A tryptophan lay at the binding site of this target, a beta/gamma crystallin from Burkholderiales, together with a leucine on another strand and loops bearing lysine, arginine and small polar side chains. Facing them were the second and third helices of a 69-residue minibinder. All structures and binding outcomes described here were predicted by computer, and none came from an assay.

Target sequence: MYIHRALLCAALLASSSYAADTYVSKDEFDRIIATPFKVTNIKSGLVVEIHLKADGYATASQGYNDVGPWRRQGDNGYCVRWNKRRLEDRCVSFVKQDGKYAVTEPNGEVAWWLESAQ

Starting binder sequence: NISPEEKERDAIFMIITKEIKKYVDEKGKLPEEERIAFLRLLVAMLKLAASPEAIEKIQDLIQVLHDQN

Folding the sequences together gives this model.
């Protein structure tokens, strides 16, 4: 009886250690992108507001201005071809780390905090 | 409406931004530490800027430095 409850607590703790660097759920992703959201660069403090519009275009504003076509990538990320960068599609994923929403860069690095996740 | 004090400050911001851009144009891709330091300065200036011209100049240079990564 007591050992069984201890095993459940240990399993919950192991599940909690997973939470760092886990991908957001599809429902969380859909909620976040339904309206414009802000990301803050961890190193520079640059804030950019992103809007993934239903017409197929994404906008960046606040820190700088850009526009480009976007598409979903999986259940928890998106890709944009930003016009001013003239680069390949830039793809990011939404993750959770220590209860905070964050965004990865194409190399997998967690580079931005999400500020408007609610 | 932009006050005379805000216009003067923003004119100074445009001078600073122009000098940083000149430096970046001459040096090319910056060392990461230097790039982040300029980005932090430009971000701080952007938070205070009021005139559309100053905001645009600062935003353009932010994007140039951001894109070097």
């Amino acid at each position: 009886m007591y050992i069984h409850r201890a095993l459940l607590c240990a399993a919950l703790l192991a599940s909690s250690s997973y939470a760092a660097d886990t991908y957001v759920s599809k429902d969380e992703f859909d909620r976040i992108i339904a309206t414009p959201f802000k990301v803050t660069n961890i190193k520079s403090g640059l804030v950019v507001e992103i809007h993934l519009k239903a017409d197929g275009y994404a906008t960046a504003s606040q820190g700088y201005n850009d526009v480009g076509p976007w598409r979903r990538q999986g259940d928890n990320g998106y890709c944009v071809r930003w016009n001013k960068r003239r680069l390949e599609d830039r793809c990011v994923s939404f993750v959770k780390q220590d209860g905070k929403y964050a965004v990865t860069e194409p190399n997998g690095e967690v580079a931005w905090w999400l500020e408007s996740a609610q | 409406n932009i006050s005379p004090e805000e216009k003067e400050r923003d004119a100074i911001f445009m001078i600073i931004t122009k000098e940083i851009k000149k430096y970046v144009d001459e040096k090319g891709k910056l060392p990461e530490e230097e790039r982040i330091a300029f980005l932090r300065l430009l971000v701080a200036m952007l938070k205070l800027a009021a005139s559309p011209e100053a905001i645009e100049k600062i935003q353009d240079l932010i994007q140039v430095l951001h894109d070097q990564n």

Each mutant was built from, and compared with, the best design so far, called the reference. At first this was the starting binder.

The first mutant carried V43I in helix 2, where the binder's valine rested against target L46. For this variant, the predicted strength of binding shrank sharply. No reliable bound arrangement emerged, and the substitution was dropped. Isoleucine is only one carbon larger than valine, so space may have been tight in this version of the interface.

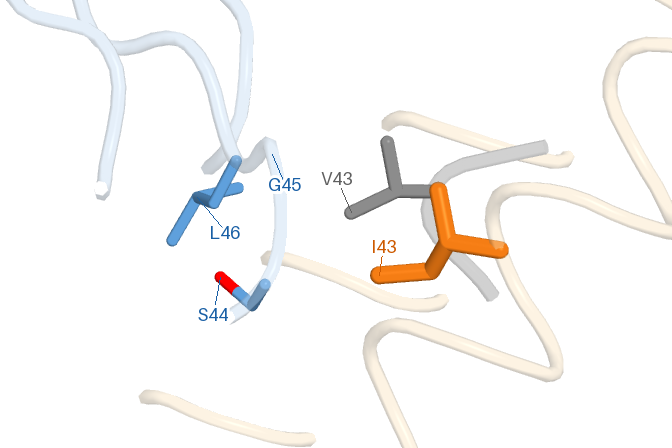
V43I is laid onto the reference pose near target S44, G45 and L46, with the old side chain gray, the new one orange and target residues blue. These views use one predicted model apiece and draw its polar contacts as dashes; a bond that most other predictions lack is treated as absent in the text.

E32P replaced a helix 2 glutamate that formed a salt bridge with target K43. The modelled effect on the binder's hold was a severe loosening, with no dependable placement on the target. Proline has no charge to offer the lysine and also constrains the backbone, and either could have mattered. The binder kept E32.

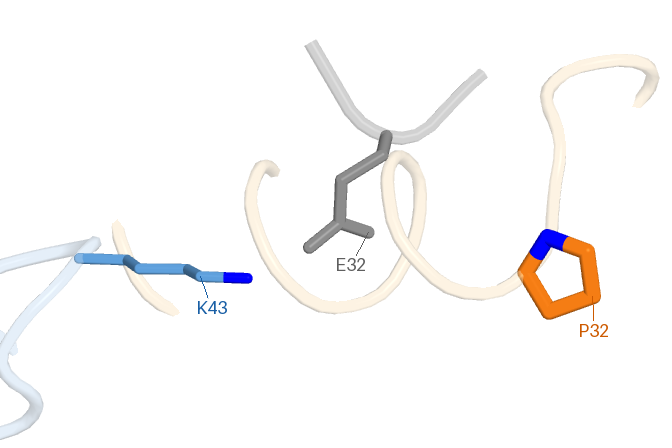
E32P is overlaid on the reference pose beside target K43.

The next mutant combined E32Q, at that same salt bridge, with I62H in helix 3, where isoleucine leaned on target L46. Owing to this pair, the complex was predicted to weaken greatly, and it was set aside. New contacts could not be assigned. Neutralizing the glutamate and bringing a polar ring up to a leucine were both plausible costs, but their effects could not be separated.

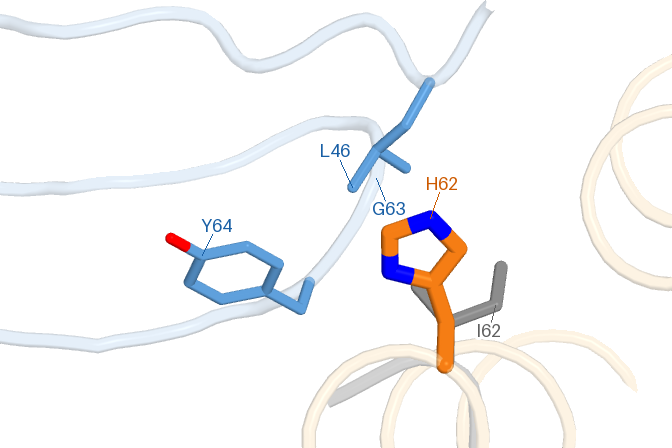
I62H is superimposed on the reference pose near target L46, G63 and Y64.

D67Y exchanged the helix 3 aspartate that paired with target R85 for a tyrosine. When it came to this substitution, computed binding got much worse, and the binder's position became uncertain. A bulky neutral ring probably could not replace the attraction between carboxylate and arginine. The starting binder remained the reference.

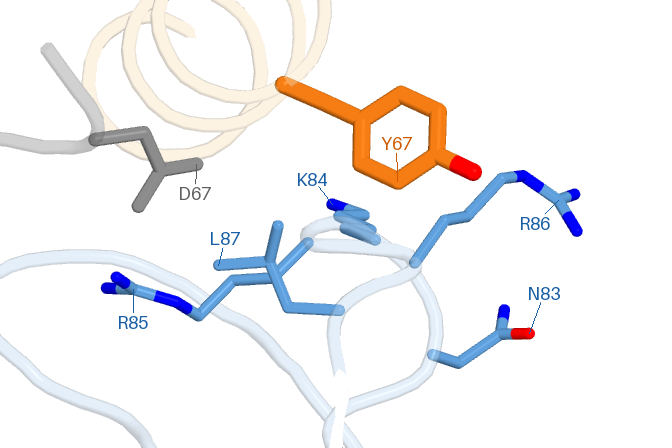
D67Y is set on the reference pose beside target residues N83 through L87, including R85.

In helix 2, L39I altered a leucine that lay against target S44. This mutant's predicted grip on the target was tighter than before, and it became the reference. The new isoleucine still touched S44, and binder I36 now reached that serine too. Moving the side chain's branch closer to the backbone may have let the helix sit more snugly against the loop.

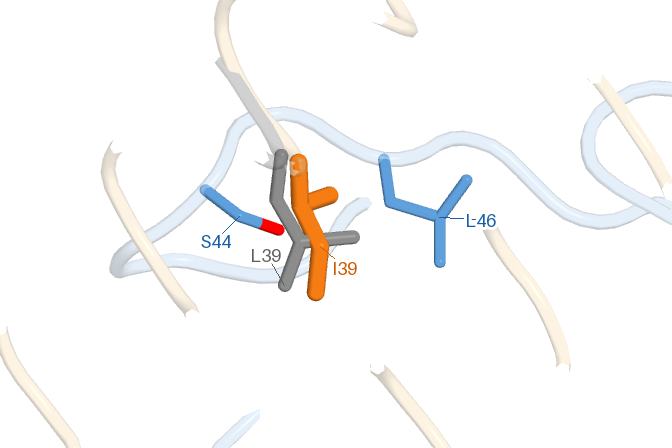
L39I is shown with target S44 and L46.

V43I then returned alongside H66N. The binder's valine contacted target L46, while its helix 3 histidine lay against target Y64 and W112. For this double mutant, the predicted strength of binding grew, and both substitutions were carried forward. Binder I43 kept the contact with target L46, N66 nestled against that leucine and W112, and binder E32 gained packing against target K43. The smaller asparagine, or the earlier L39I, may have made room for an isoleucine that had fared badly before. Neither new substitution could be credited alone, but the response to V43I evidently depended on the surrounding sequence.

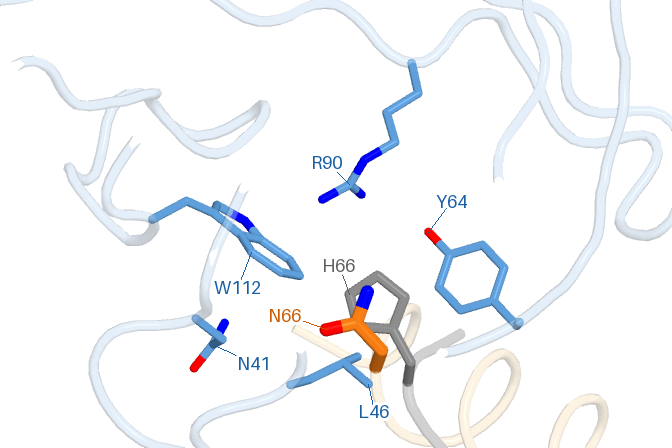
H66N is shown among target N41, L46, Y64, R90 and W112.

Q59V changed a helix 3 glutamine that hydrogen-bonded to target N65 and the backbone of target Q62, and also touched Y64. The expected effect was a far looser hold, so the reference stood. The model offered no trustworthy complex. Valine's short hydrocarbon side chain cannot make hydrogen bonds, which likely accounted for the loss.

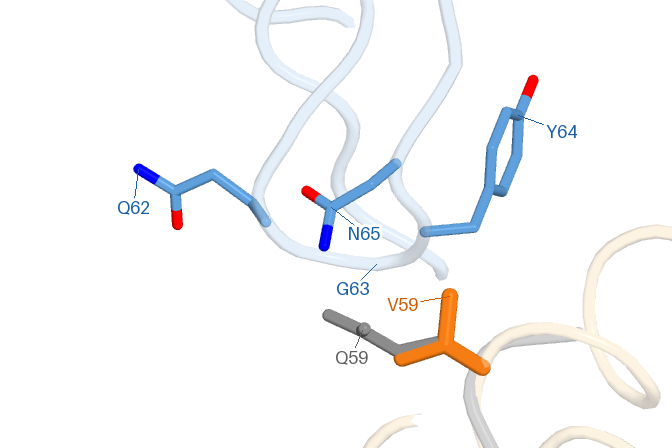
Q59V is overlaid on the reference pose near target Q62, G63, Y64 and N65.

Another mutant joined Q59V to R40Y. Along with the glutamine at the target's Q62 to N65 loop, it replaced a helix 2 arginine that hydrogen-bonded to the backbone of target K43. With these substitutions, the modelled complex weakened drastically and had no clear geometry, so neither was kept. Because Q59V had been so costly alone, the result said little about the tyrosine.

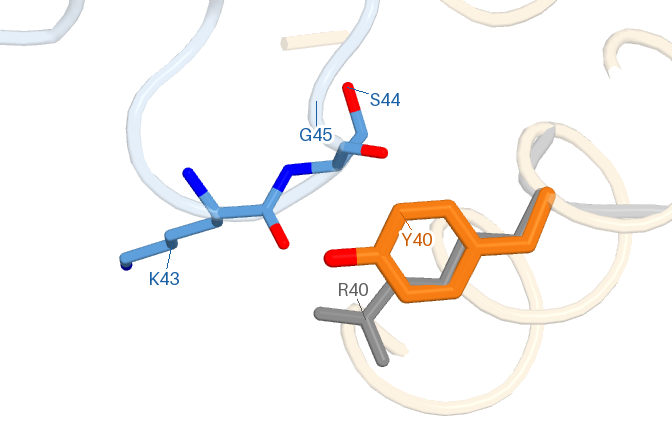
R40Y is placed on the reference pose beside target K43, S44 and G45.

L46E and D67G came together, at the binder's own L46, which covered target G63, and at the aspartate that lay along target R85 in a salt bridge. Here predicted binding got far worse, no credible docking remained, and the pair was discarded. Glutamate may have been poorly solvated against the glycine, while D67G removed a charge pair and could have softened helix 3. Either might have been enough.

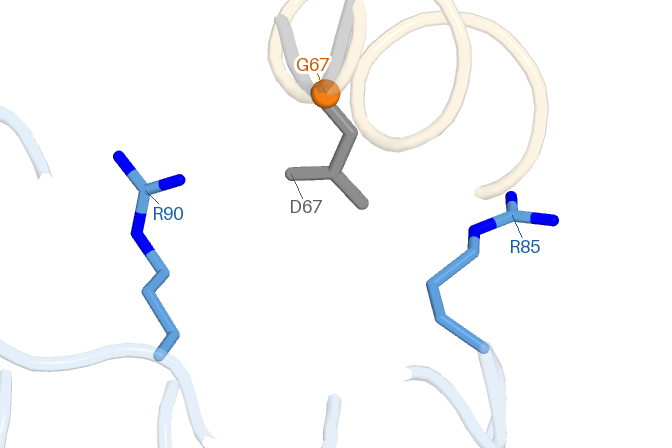
D67G is laid over the reference pose with target R85 and R90.

E32D with Q59N shortened two binder side chains by one carbon each: the glutamate paired with target K43, and the glutamine bonded to target Q62 and N65. The mutant's computed grip was much looser than before, and the reference was retained. Its contacts could not be read reliably. Since both functional groups were preserved, reach may have mattered at one or both positions, although aspartate and asparagine also favor helices less.

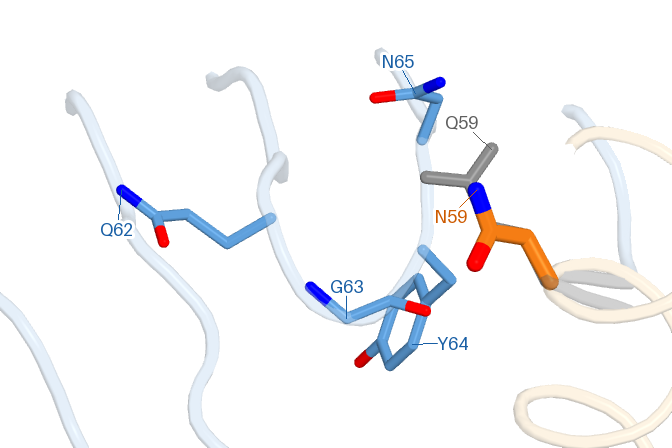
Q59N is superimposed on the reference pose by target Q62, G63, Y64 and N65.

I55K put lysine in place of a helix 3 isoleucine that had no lasting contact with the target. For this variant, the modelled strength of binding grew, and K55 entered the reference. The lysine made no persistent contact either, so the contacts did not explain the gain. A charged side chain may simply have suited that spot on the binder better.

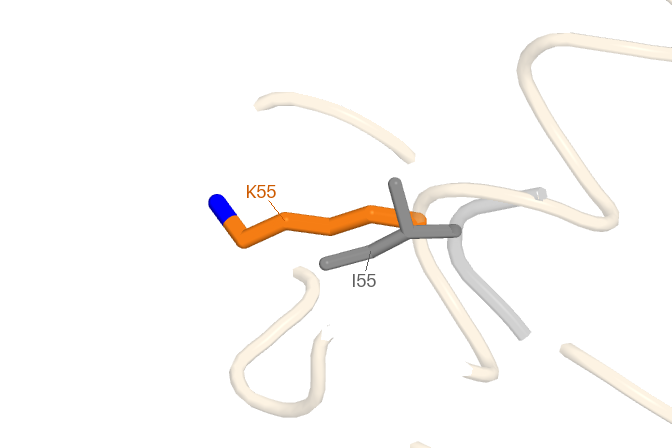
I55K is shown with no target residue near enough to be drawn.

N66F introduced phenylalanine where the binder's asparagine met target L46 and W112. The predicted effect on the hold was a steep loss, leaving no well-defined complex, and N66 stayed. An aromatic ring might seem a natural partner for leucine and tryptophan, but this one was perhaps too large or too nonpolar for a space that had accepted histidine and asparagine.

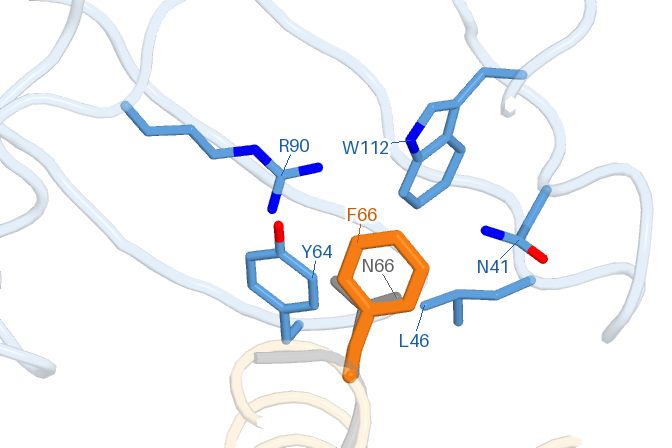
N66F is overlaid on the reference pose among target N41, L46, Y64, R90 and W112.

I39H revisited the helix 2 position that rested on target S44. Owing to this substitution, the complex was expected to weaken greatly, and the isoleucine was kept. The binder could not be placed with any certainty. Leucine and isoleucine had both fitted here, suggesting that the spot suited an aliphatic side chain more than a flat, polar ring.

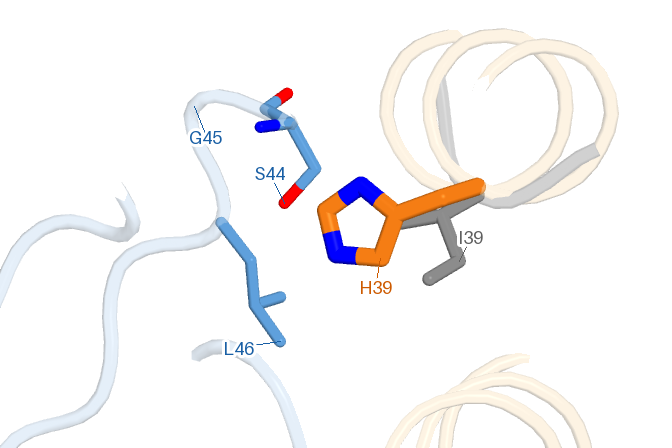
I39H is set on the reference pose near target S44, G45 and L46.

One helical turn away, I36E replaced an isoleucine that spanned target K43 and S44. As for this mutant, predicted binding got much worse, with no convincing bound state, and it went no further. Although glutamate could in principle pair with the lysine, the position probably relied on nonpolar packing against the loop, perhaps along the lysine's hydrocarbon stem.

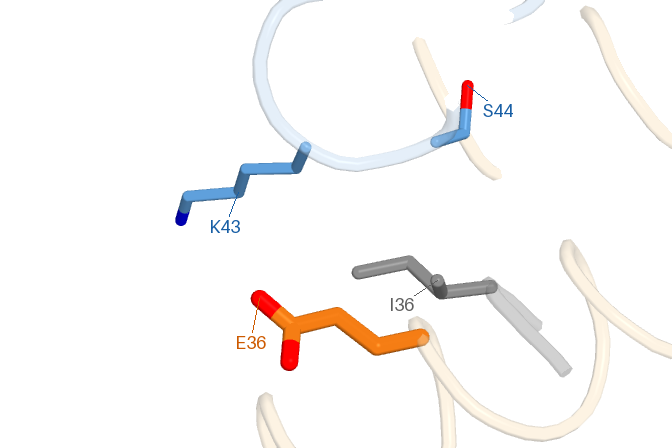
I36E is shown beside target K43 and S44.

R40E was paired with V64N. The binder's arginine bonded to the backbone of target K43 and lay against S44, whereas its helix 3 valine only grazed target R85. The mutant's modelled grip was far looser than before, its interface was unresolved, and both substitutions were dropped. Reversing the charge of the more engaged residue, close to a target lysine, seemed the likelier cause, though V64N could not be excluded.

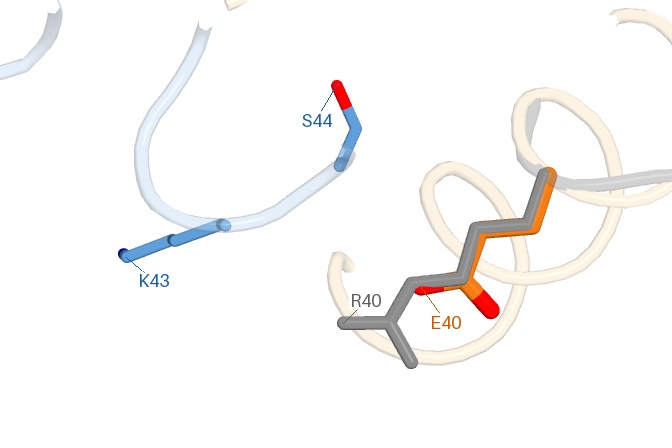
R40E is laid onto the reference pose with target K43 and S44.

E32D appeared again, now with I39P, altering the binder's partners for target K43 and S44 respectively. For this pair, the computed strength of binding shrank severely, and the reference was unchanged. No settled arrangement was found. Proline within helix 2 could have disrupted its backbone hydrogen bonding, but the shorter acid, never tested alone, may also have contributed.

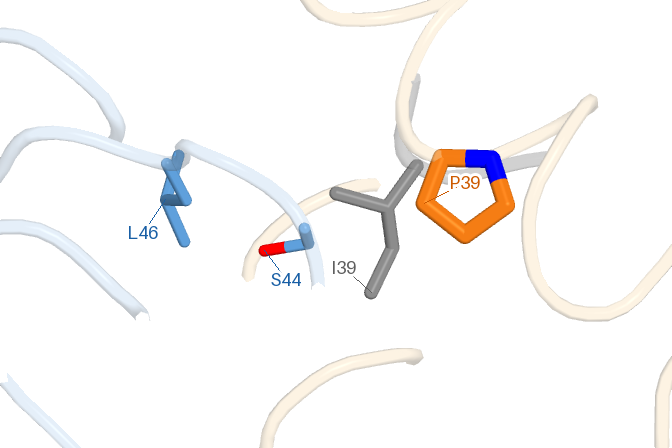
I39P is superimposed on the reference pose near target S44 and L46.

T17V and V64P changed a helix 1 threonine with no regular target contact and the helix 3 valine that brushed target R85. The predicted hold was neither appreciably tighter nor looser, so the reference stayed. Binder V17 still did not engage the target, while P64 settled against R85. Proline may have been tolerated because it lay near the end of the chain, although the two substitutions could also have offset each other.

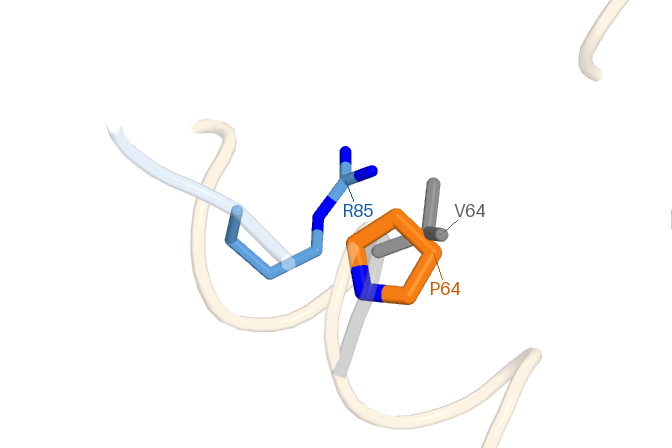
V64P is shown next to target R85.

The best design overall was therefore the reference carrying L39I, V43I, I55K and H66N. It was predicted to bind far better than the starting binder, and its interface was modelled with confidence.

Final binder sequence: NISPEEKERDAIFMIITKEIKKYVDEKGKLPEEERIAFIRLLIAMLKLAASPEAKEKIQDLIQVLNDQN

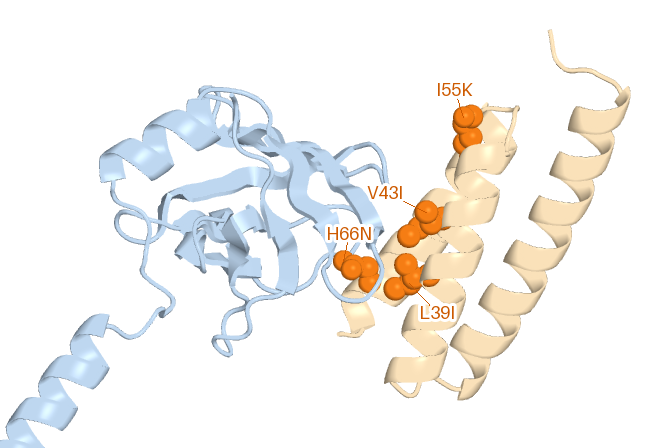
The whole final complex is shown with the target pale blue, the binder pale orange and the side chains that differ from the start as orange spheres.

Taken together, the predictions favored a binder with closely fitted aliphatic packing flanked by polar partners for the target's loops. On helix 2, that meant isoleucines at 36 and 39 against the target's K43 and S44 loop, with E32 pairing with the lysine and R40 bonding to its backbone. Binder I43 and I62 shared target L46, and binder L46 covered target G63. Isoleucine at 43 was favored only in the company of I39 and N66, and the evidence for binder R40, L46 and I62 was less direct, since none was changed alone.

On helix 3, the predictions favored glutamine at 59 for hydrogen bonds to target Q62 and N65, a compact polar residue at 66 beside target L46 and W112, and aspartate at 67 for target R85. In the final model, binder D60 also paired with target K84, and binder Q63 touched target Y64 and K84 and bonded to target D66, though neither position was varied. Away from the contacts, lysine was preferred to isoleucine at binder position 55. The changes to avoid, by these predictions, were removing the acids that faced target K43 and R85, shortening binder Q59, putting charge or polar rings into the aliphatic patch, placing a large hydrophobic ring at 66, and introducing proline into helix 2.